# Mutating a nanobody against a RelE-family toxin

The surface that the nanobody covers on this RelE-family toxin from Lactobacillales is largely helical, with hydrophobic side chains set among charged and polar ones and loops at its edges.

Target sequence: MEKPEFETYKRPNGHDEFDEWLQQLPIKDRAKLLQVITDTQDQGLLVAQRMTWVKKIASAKNVYELRSKVSSNIQRALYFHVKGPNVAVKFN

Starting nanobody (VHH): DVQLVESGGGLVQPGGSLRLSCAYSGSKSSQGFVDWYRQAPGKERELVAGITYSRFIGADSTNYADSVKGRFTISRDSAKNTVYLQMNSLKPEDTAVYYCNAADADYDDGYEYWGQGTQVTVSS

Folding the sequences together gives this model.
């Protein structure tokens, strides 16, 4: 099972901080980040690692980074695995 | 290449309503997203509202500038490749050229697209 299903982390009141952050990104950065997320889901984590879209954070257990780049602008979203391929995505 | 065409602008009295349309074509992305901006004479272009769809989100996600919350509603019709901005309770300070804005994601650099703009004038 190499194809993750990303999910956002919602507060008990329904607030989705990742979604709020995403909506504030410049539109090109937003488009690229969403494309990297969906391509990672479609192609799987091994491909994503090879393409440098994701990496493990060495200093923390079960913490990974998904990143996207438009010119010199880099967006980083931290995620961790929950059950099976499901993950929660946190903003940079 | 993405093409954007705005329509629906015009002259309206304070308190009136208008619906702007942004028709888009040529997107290479599976995401659907459009931001509306406006620019009044002598002022900087400002974000008014945005709408984003992606398989990851699974639904339309919207945001609004504080100055338009509760009065403007952004929505999307994917079958028609059109985003709407419903503008209610219009005020003279809403007078501006309104532009829709989109991007096409690319592996190297994305490209940003703007429509030609549509004039909205709120005057008695």
């Amino acid at each position: 099972m190499e194809k993750p299903e990303f999910e956002t982390y919602k507060r008990p009141n329904g607030h989705d901080e990742f979604d709020e952050w995403l909506q504030q990104l410049p539109i090109k950065d937003r488009a690229k980040l969403l494309q990297v997320i969906t391509d990672t889901q479609d192609q799987g984590l091994l491909v994503a690692q090879r393409m440098t879209w994701v990496k493990k954070i060495a200093s923390a257990k079960n913490v990974y980074e998904l990143r996207s780049k438009v010119s010199s602008n880099i967006q980083r979203a931290l995620y961790f695995h929950v059950k099976g391929p499901n993950v929660a995505v946190k903003f940079n | 290449d993405v093409q954007l065409v705005e329509s629906g602008g015009g002259l309206v009295q304070p308190g009136g309503s208008l619906r702007l349309s942004c028709a888009y074509s040529g997107s290479k992305s599976s995401q659907g997203f459009v931001d509306w901006y406006r620019q009044a004479p002598g002022k900087e272009r400002e974000l008014v509202a945005g709408i984003t769809y992606s398989r990851f989100i699974g639904a339309d996600s919207t945001n609004y500038a504080d100055s338009v919350k509760g009065r403007f509603t952004i929505s999307r019709d994917s079958a028609k490749n059109t985003v709407y901005l419903q503008m209610n309770s219009l005020k003279p300070e809403d007078t501006a050229v309104y532009y829709c804005n989109a991007a096409d994601a690319d592996y190297d650099d994305g490209y940003e697209y703007w429509g030609q703009g549509t004039q909205v004038t709120v005057s008695s």

Both chains are numbered sequentially, without an antibody numbering scheme. All structures are predicted, and every binding outcome is computed from them rather than measured. Each mutant is compared with its parent, the best design up to that point, and all mutations are in the nanobody.

## 1. D109G

Incorporating D109G is predicted to reduce affinity. In the parent, CDR3 residue Asp109 hydrogen-bonds to target Ser71, including its backbone. Glycine gives up that side chain and may loosen the loop, although the mutant cannot be placed reliably enough to tell.

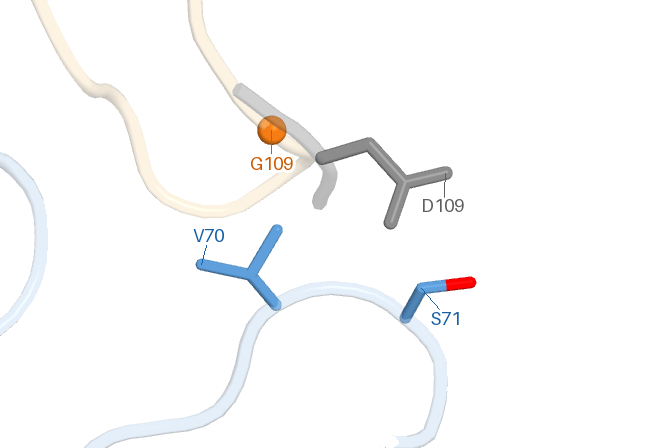
D109G beside target Val70 and Ser71, with the old side chain gray, the new one orange and target residues blue. Each close-up shows one of several predicted models, with close polar atoms joined by dashes; the text counts only contacts that most of the models share.

## 2. Q31W+F33W+D106E

The Q31W+F33W+D106E mutant is expected to bind far less avidly than the parent. Phe33 in CDR1 rests against target Ile27 and Ala31, while Gln31 (CDR1) and Asp106 (CDR3) graze target Gln35. Two tryptophans may crowd the helix, but the pose becomes uncertain and no single mutation can be blamed.

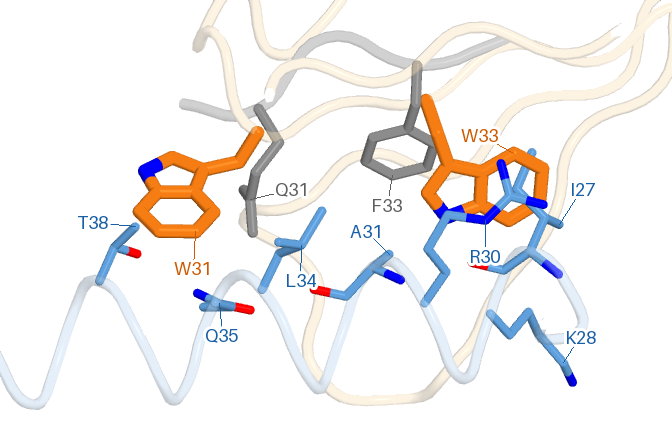
F33W and Q31W laid onto the parent's pose near target Ile27, Ala31, Leu34 and Gln35.

## 3. D35Y+F56M+A105G

If we introduce D35Y+F56M+A105G, we see looser predicted binding. In the parent, Asp35 (CDR1) forms a salt bridge with target Arg30, Phe56 (CDR2) nestles among target Phe6, Phe18 and Ile37, and Ala105 (CDR3) meets target Ala31, Lys32 and Gln35. The mutant has no dependable pose, and the loss of the charge, the ring or the methyl group could each contribute.

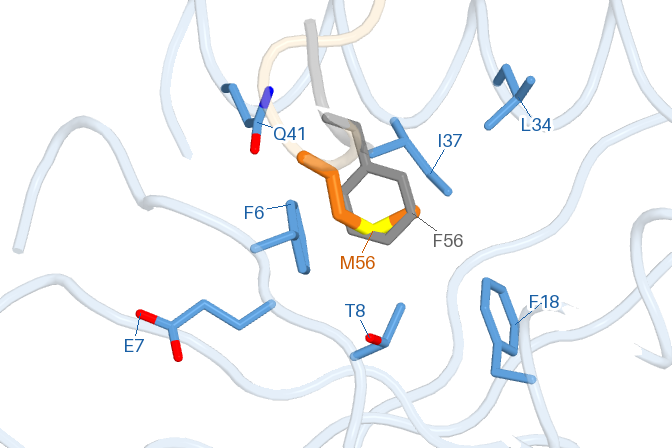
F56M among target Phe6, Phe18, Leu34 and Ile37.

## 4. E112R

Incorporating E112R sharply reduces predicted affinity. Glu112 in CDR3 lies against target Ile27 and Lys28. The mutant's placement is unreliable, but a long, positively charged side chain plausibly fits poorly beside the lysine.

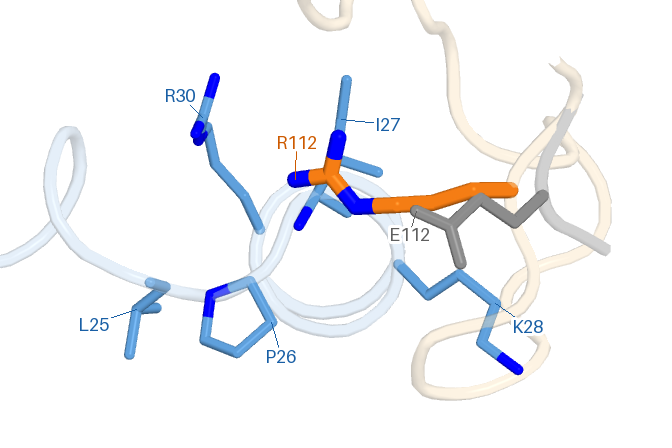
E112R laid onto the parent's pose near target Ile27, Lys28 and Arg30.

## 5. G110A

The G110A mutant is predicted to bind more avidly and becomes the new parent. Gly110 in CDR3 only brushes target Lys28, whereas alanine settles against both Lys28 and Val70. Its methyl group probably fills a small gap and may stiffen the loop. Elsewhere, binder Gln31 gains hydrogen bonds to target Thr38 and the Leu34 backbone, while binder Thr52 loses its bond to target Arg30.

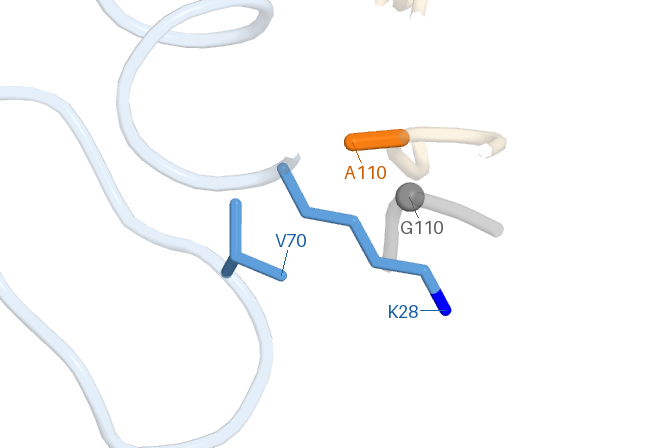
G110A beside target Lys28 and Val70.

## 6. R55E

If we introduce R55E, the modelled binding loosens. Arg55 in CDR2 forms a salt bridge with target Asp42, while glutamate finds no lasting partner. The reversal probably turns attraction into repulsion, and binder Ala110 also loses touch with target Val70.

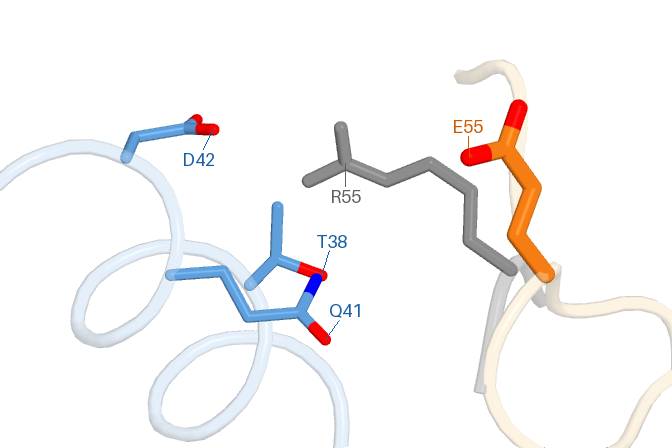
R55E near target Thr38, Gln41 and Asp42.

## 7. A102G

Incorporating A102G leaves predicted affinity about the same, so the parent is kept. Alanine and glycine at this CDR3 position both merely skim target Ile27, suggesting that the methyl group adds little. Binder Ala110 loses its contact with target Val70 at no evident cost.

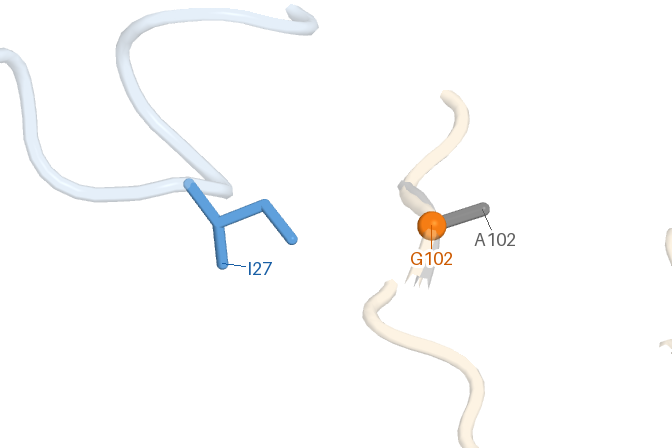
A102G beside target Ile27.

## 8. F56Y

The F56Y mutant is expected to bind less avidly than the parent. Either ring at this CDR2 position contacts target Phe6, Thr8, Phe18, Leu34 and Ile37, so the local contacts do not explain the decline. The added hydroxyl may be costly to bury in so hydrophobic a pocket.

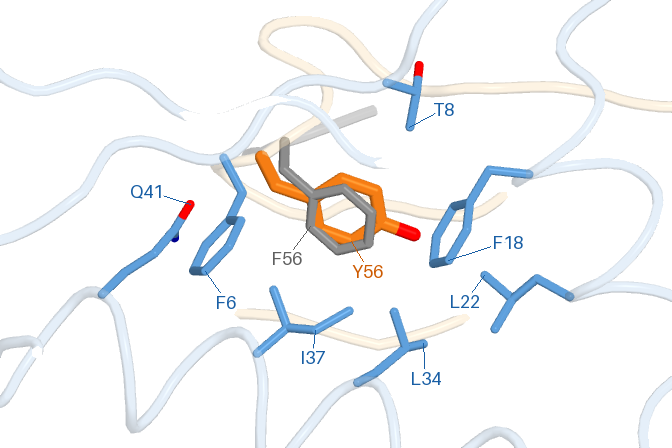
F56Y among target Phe6, Thr8, Phe18, Leu34 and Ile37.

## 9. A102I

If we introduce A102I, we find looser computed binding. Isoleucine makes no more of target Ile27 than alanine does, and binder framework residue Asn63 loses a hydrogen bond to target Gln23. The extra bulk may shift the base of CDR3, with small gains elsewhere failing to compensate.

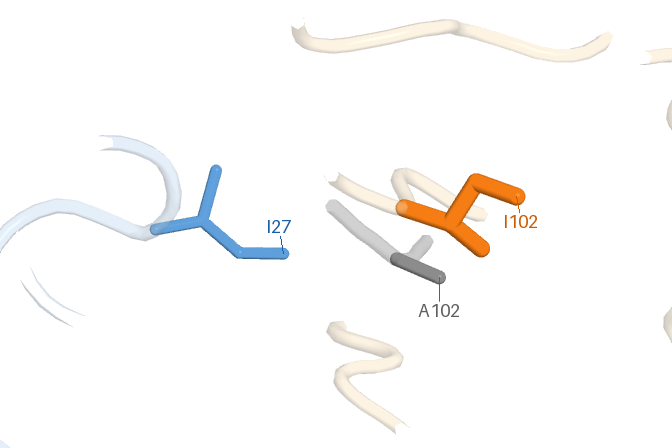
A102I beside target Ile27.

## 10. S29A

Incorporating S29A is not predicted to alter affinity appreciably, and the parent stays. Ser29 in CDR1 has only a glancing contact with target Gln35, and alanine has no consistent one. The hydroxyl appears dispensable at this peripheral site.

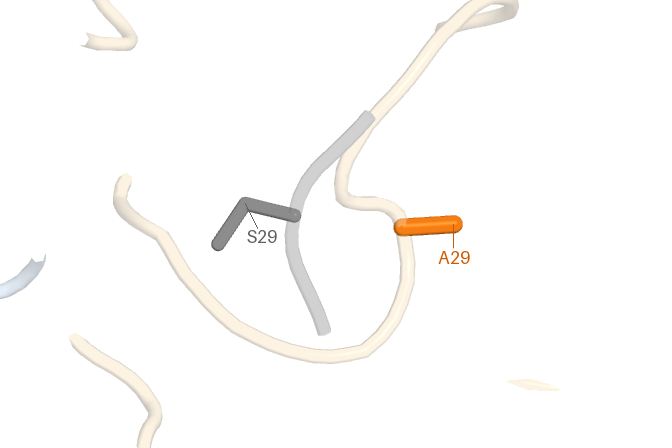
S29A, with the parent laid onto the new pose and no target residue near enough to draw.

## 11. G32D

The G32D mutant should bind more avidly, according to the prediction, and is carried forward. Gly32 in CDR1 grazes target Leu34, but aspartate holds no regular contact, so any benefit is probably indirect. Binder Thr52 regains its hydrogen bond to target Arg30, and binder Asp35 returns to target Ile27. Binder Gln31 loses its bonds to target Leu34 and Thr38, which suggests that they are expendable.

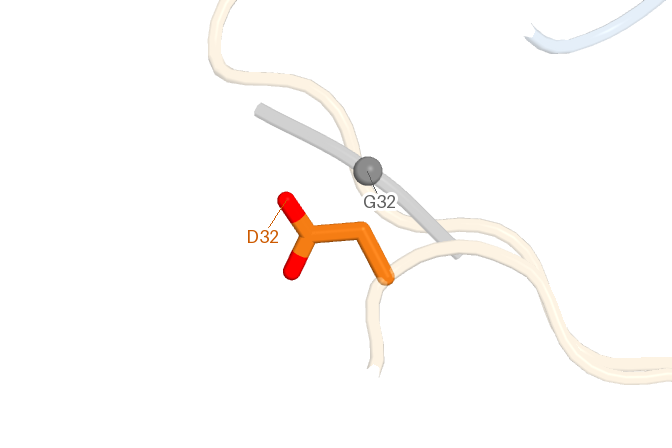
G32D, with no target residue near enough to draw.

## 12. E112Y

If we introduce E112Y, predicted binding becomes much looser. Tyrosine keeps the CDR3 contact with target Lys28 but loses Ile27, as does binder Asn101. Like arginine, it is bulkier than glutamate and lacks the negative charge, so size, charge or both may matter here.

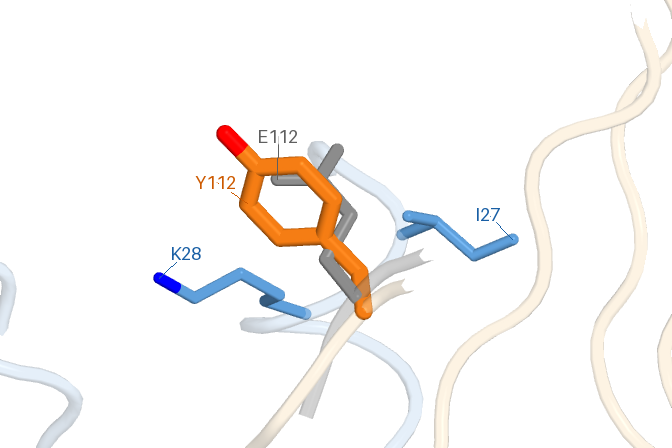
E112Y beside target Ile27 and Lys28.

## 13. D106Y

Incorporating D106Y makes little difference to modelled affinity, and it is not retained. Asp106 in CDR3 lightly touches target Lys32 and Gln35, and tyrosine reaches only the latter. Neighboring Ala105 trades its Lys32 contact for a backbone hydrogen bond to Gln35. The position seems exposed enough to accept a large ring.

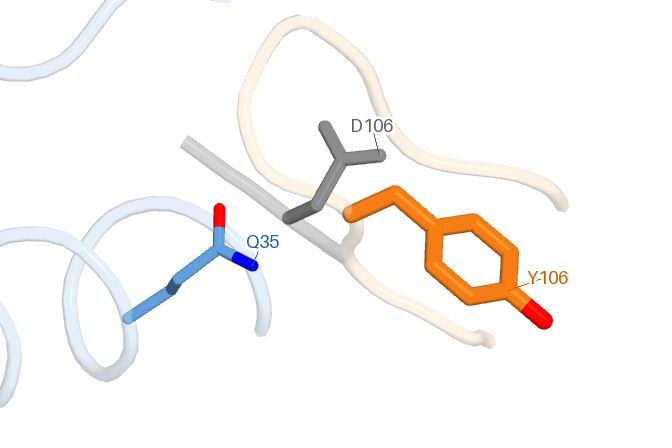
D106Y beside target Gln35.

## 14. T52D+N101F+D109W

The T52D+N101F+D109W mutant is predicted to bind far less avidly than the parent. Thr52 in CDR2 hydrogen-bonds to target Gln23 and Arg30. In CDR3, Asn101 leans on target Ile27, and Asp109 now only skirts target Lys32. The new rings or the new charge may be hard to accommodate, but no trustworthy pose emerges and their effects cannot be separated.

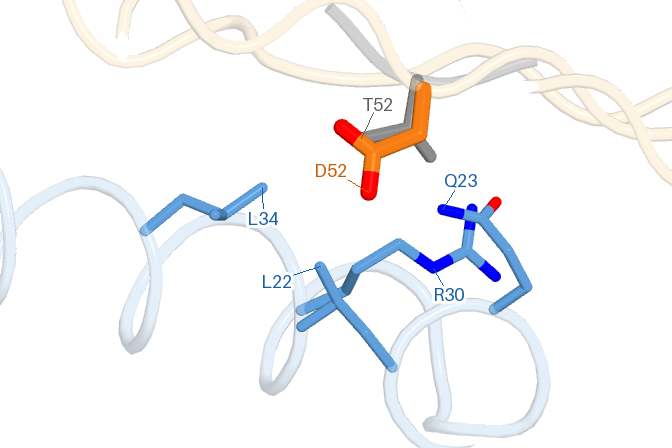
T52D laid onto the parent's pose near target Leu22, Gln23, Arg30 and Leu34.

## 15. T52S+S54L+D106T

If we introduce T52S+S54L+D106T, we see tighter predicted binding, and this mutant becomes the parent. In CDR2, Ser52 keeps the hydrogen bond to target Arg30 but drops the one to Gln23. Leu54 reaches both Leu22 and Leu34 of the target, where serine met only Leu34. Thr106 in CDR3 stays as marginal as aspartate was. The broader hydrophobic contact is a plausible source of the gain, though S54L is not tested alone.

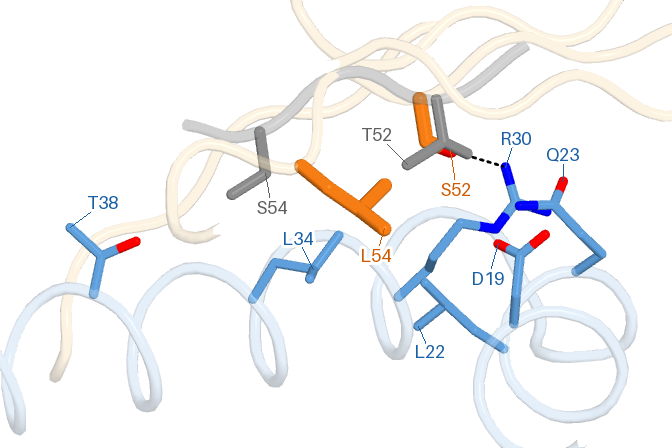
T52S and S54L near target Leu22, Gln23, Arg30 and Leu34.

## 16. A103Y

Incorporating A103Y greatly reduces computed affinity. Ala103 in CDR3 sits against target Ile27 and Lys28. Tyrosine also reaches Ala31, and binder Glu112 gains a salt bridge with Lys28. However, binder Ala105 loses target Ala31 and Lys32, and binder Asp35 loses Ile27, suggesting that the ring wedges the loop away from the helix.

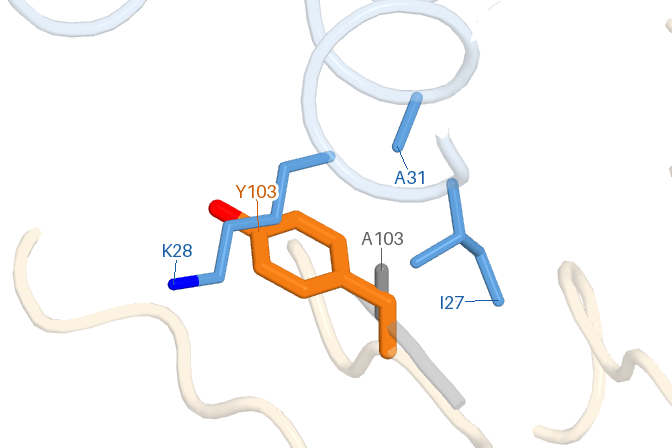
A103Y against target Ile27, Lys28 and Ala31.

## 17. A102L

The A102L mutant is expected to bind much less avidly than the parent. Leucine, like alanine, scarcely meets target Ile27. Binder Ala103 loses target Lys28 and binder Glu112 loses Ile27, so the added bulk probably displaces its CDR3 neighbors.

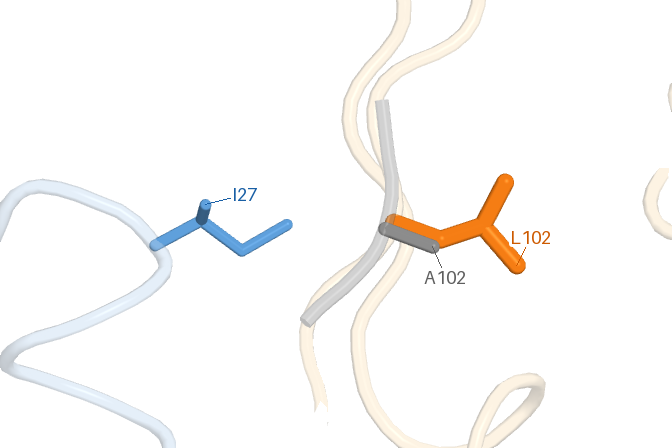
A102L beside target Ile27.

## 18. A102I

If we introduce A102I into the current parent, predicted binding again loosens, though less than with leucine. Contact with target Ile27 remains slight, and binder Ala103 and Glu112 suffer the same losses. Since glycine was tolerated earlier, this CDR3 position appears to be limited by size.

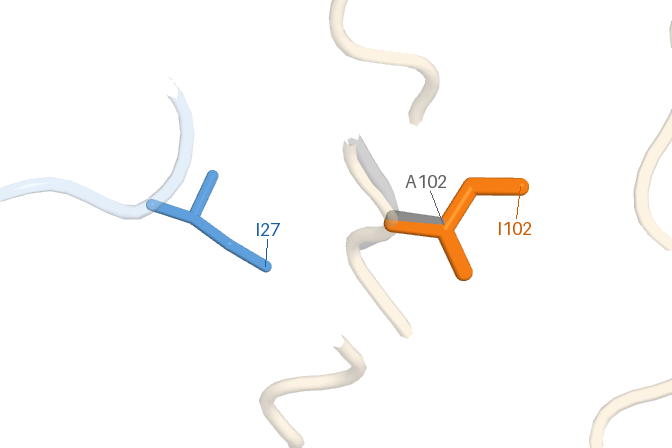
A102I in the current parent, beside target Ile27.

## 19. Y53M+N101L+A110V

Incorporating Y53M+N101L+A110V lowers predicted affinity severely. In CDR2, methionine loses the faint contact of Tyr53 with target Leu34. In CDR3, Leu101 still meets target Ile27, and Val110 still meets Lys28 and Val70. Yet binder Arg55, Ala103 and Ala105 lose target Thr38, Lys28 and Lys32, respectively. Crowding within CDR3 is possible, but the cause cannot be assigned to one mutation.

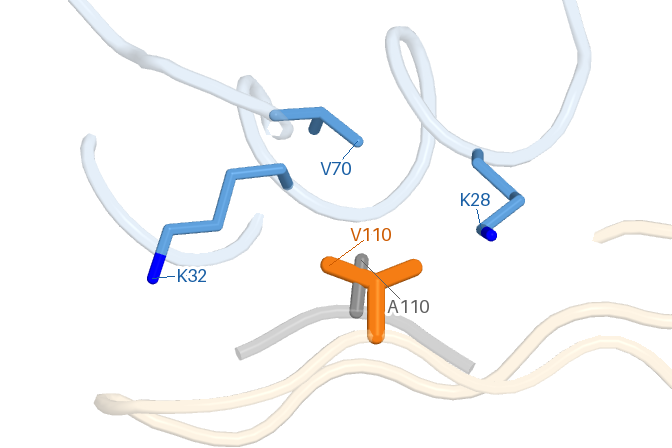
A110V near target Lys28, Lys32 and Val70.

## The resulting design

The best design is mutant 15, which carries G32D+T52S+S54L+D106T+G110A. It is predicted to bind far better than the starting nanobody, although its modelled interface is only moderately confident.

Final sequence: DVQLVESGGGLVQPGGSLRLSCAYSGSKSSQDFVDWYRQAPGKERELVAGISYLRFIGADSTNYADSVKGRFTISRDSAKNTVYLQMNSLKPEDTAVYYCNAADATYDDAYEYWGQGTQVTVSS

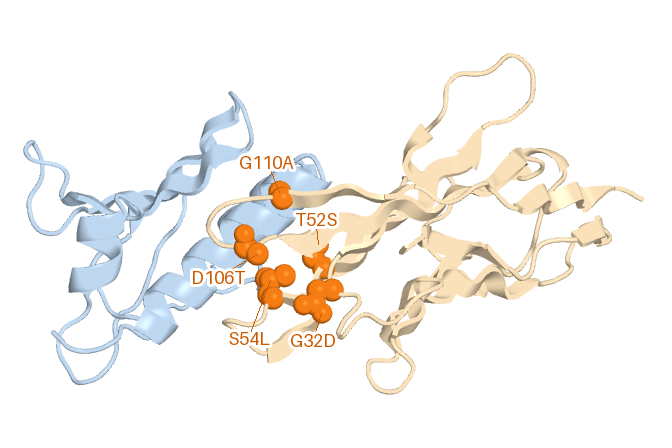
The final complex, with the target pale blue, the binder pale orange and side chains that differ from the start as orange spheres.

## What the target wants from a binder

The predictions favor hydrophobic side chains along the target's helices. Binder Phe33 covers target Ile27, Ala31 and Leu34, Leu54 spans target Leu22 and Leu34, and Phe56 occupies the pocket formed by target Phe6, Phe18, Leu34 and Ile37, where phenylalanine is preferred to tyrosine.

Polar contacts flank this core. Target Arg30 is met by an acid at binder position 35 and a small hydroxyl at 52, while framework Ser61 hydrogen-bonds to target Asp19 and Gln23. The predictions also favor glutamate at 112 beside target Lys28, arginine over glutamate at 55, and aspartate over glycine at 32, the last apparently through an indirect effect.

Where CDR3 crosses target Ile27 and Lys28, small residues fare best: alanine or glycine at 102, and alanine at 103 and 110. Ala105 continues the contact along the helix, and binder Tyr107 reaches target Met51 and Trp53. Positions 29 and 106 appear more forgiving. The changes to avoid are added bulk at 102 or 103, charge reversal at 55, and arginine or tyrosine at 112. On this surface, a larger side chain can cost its neighbors more than it gains for itself.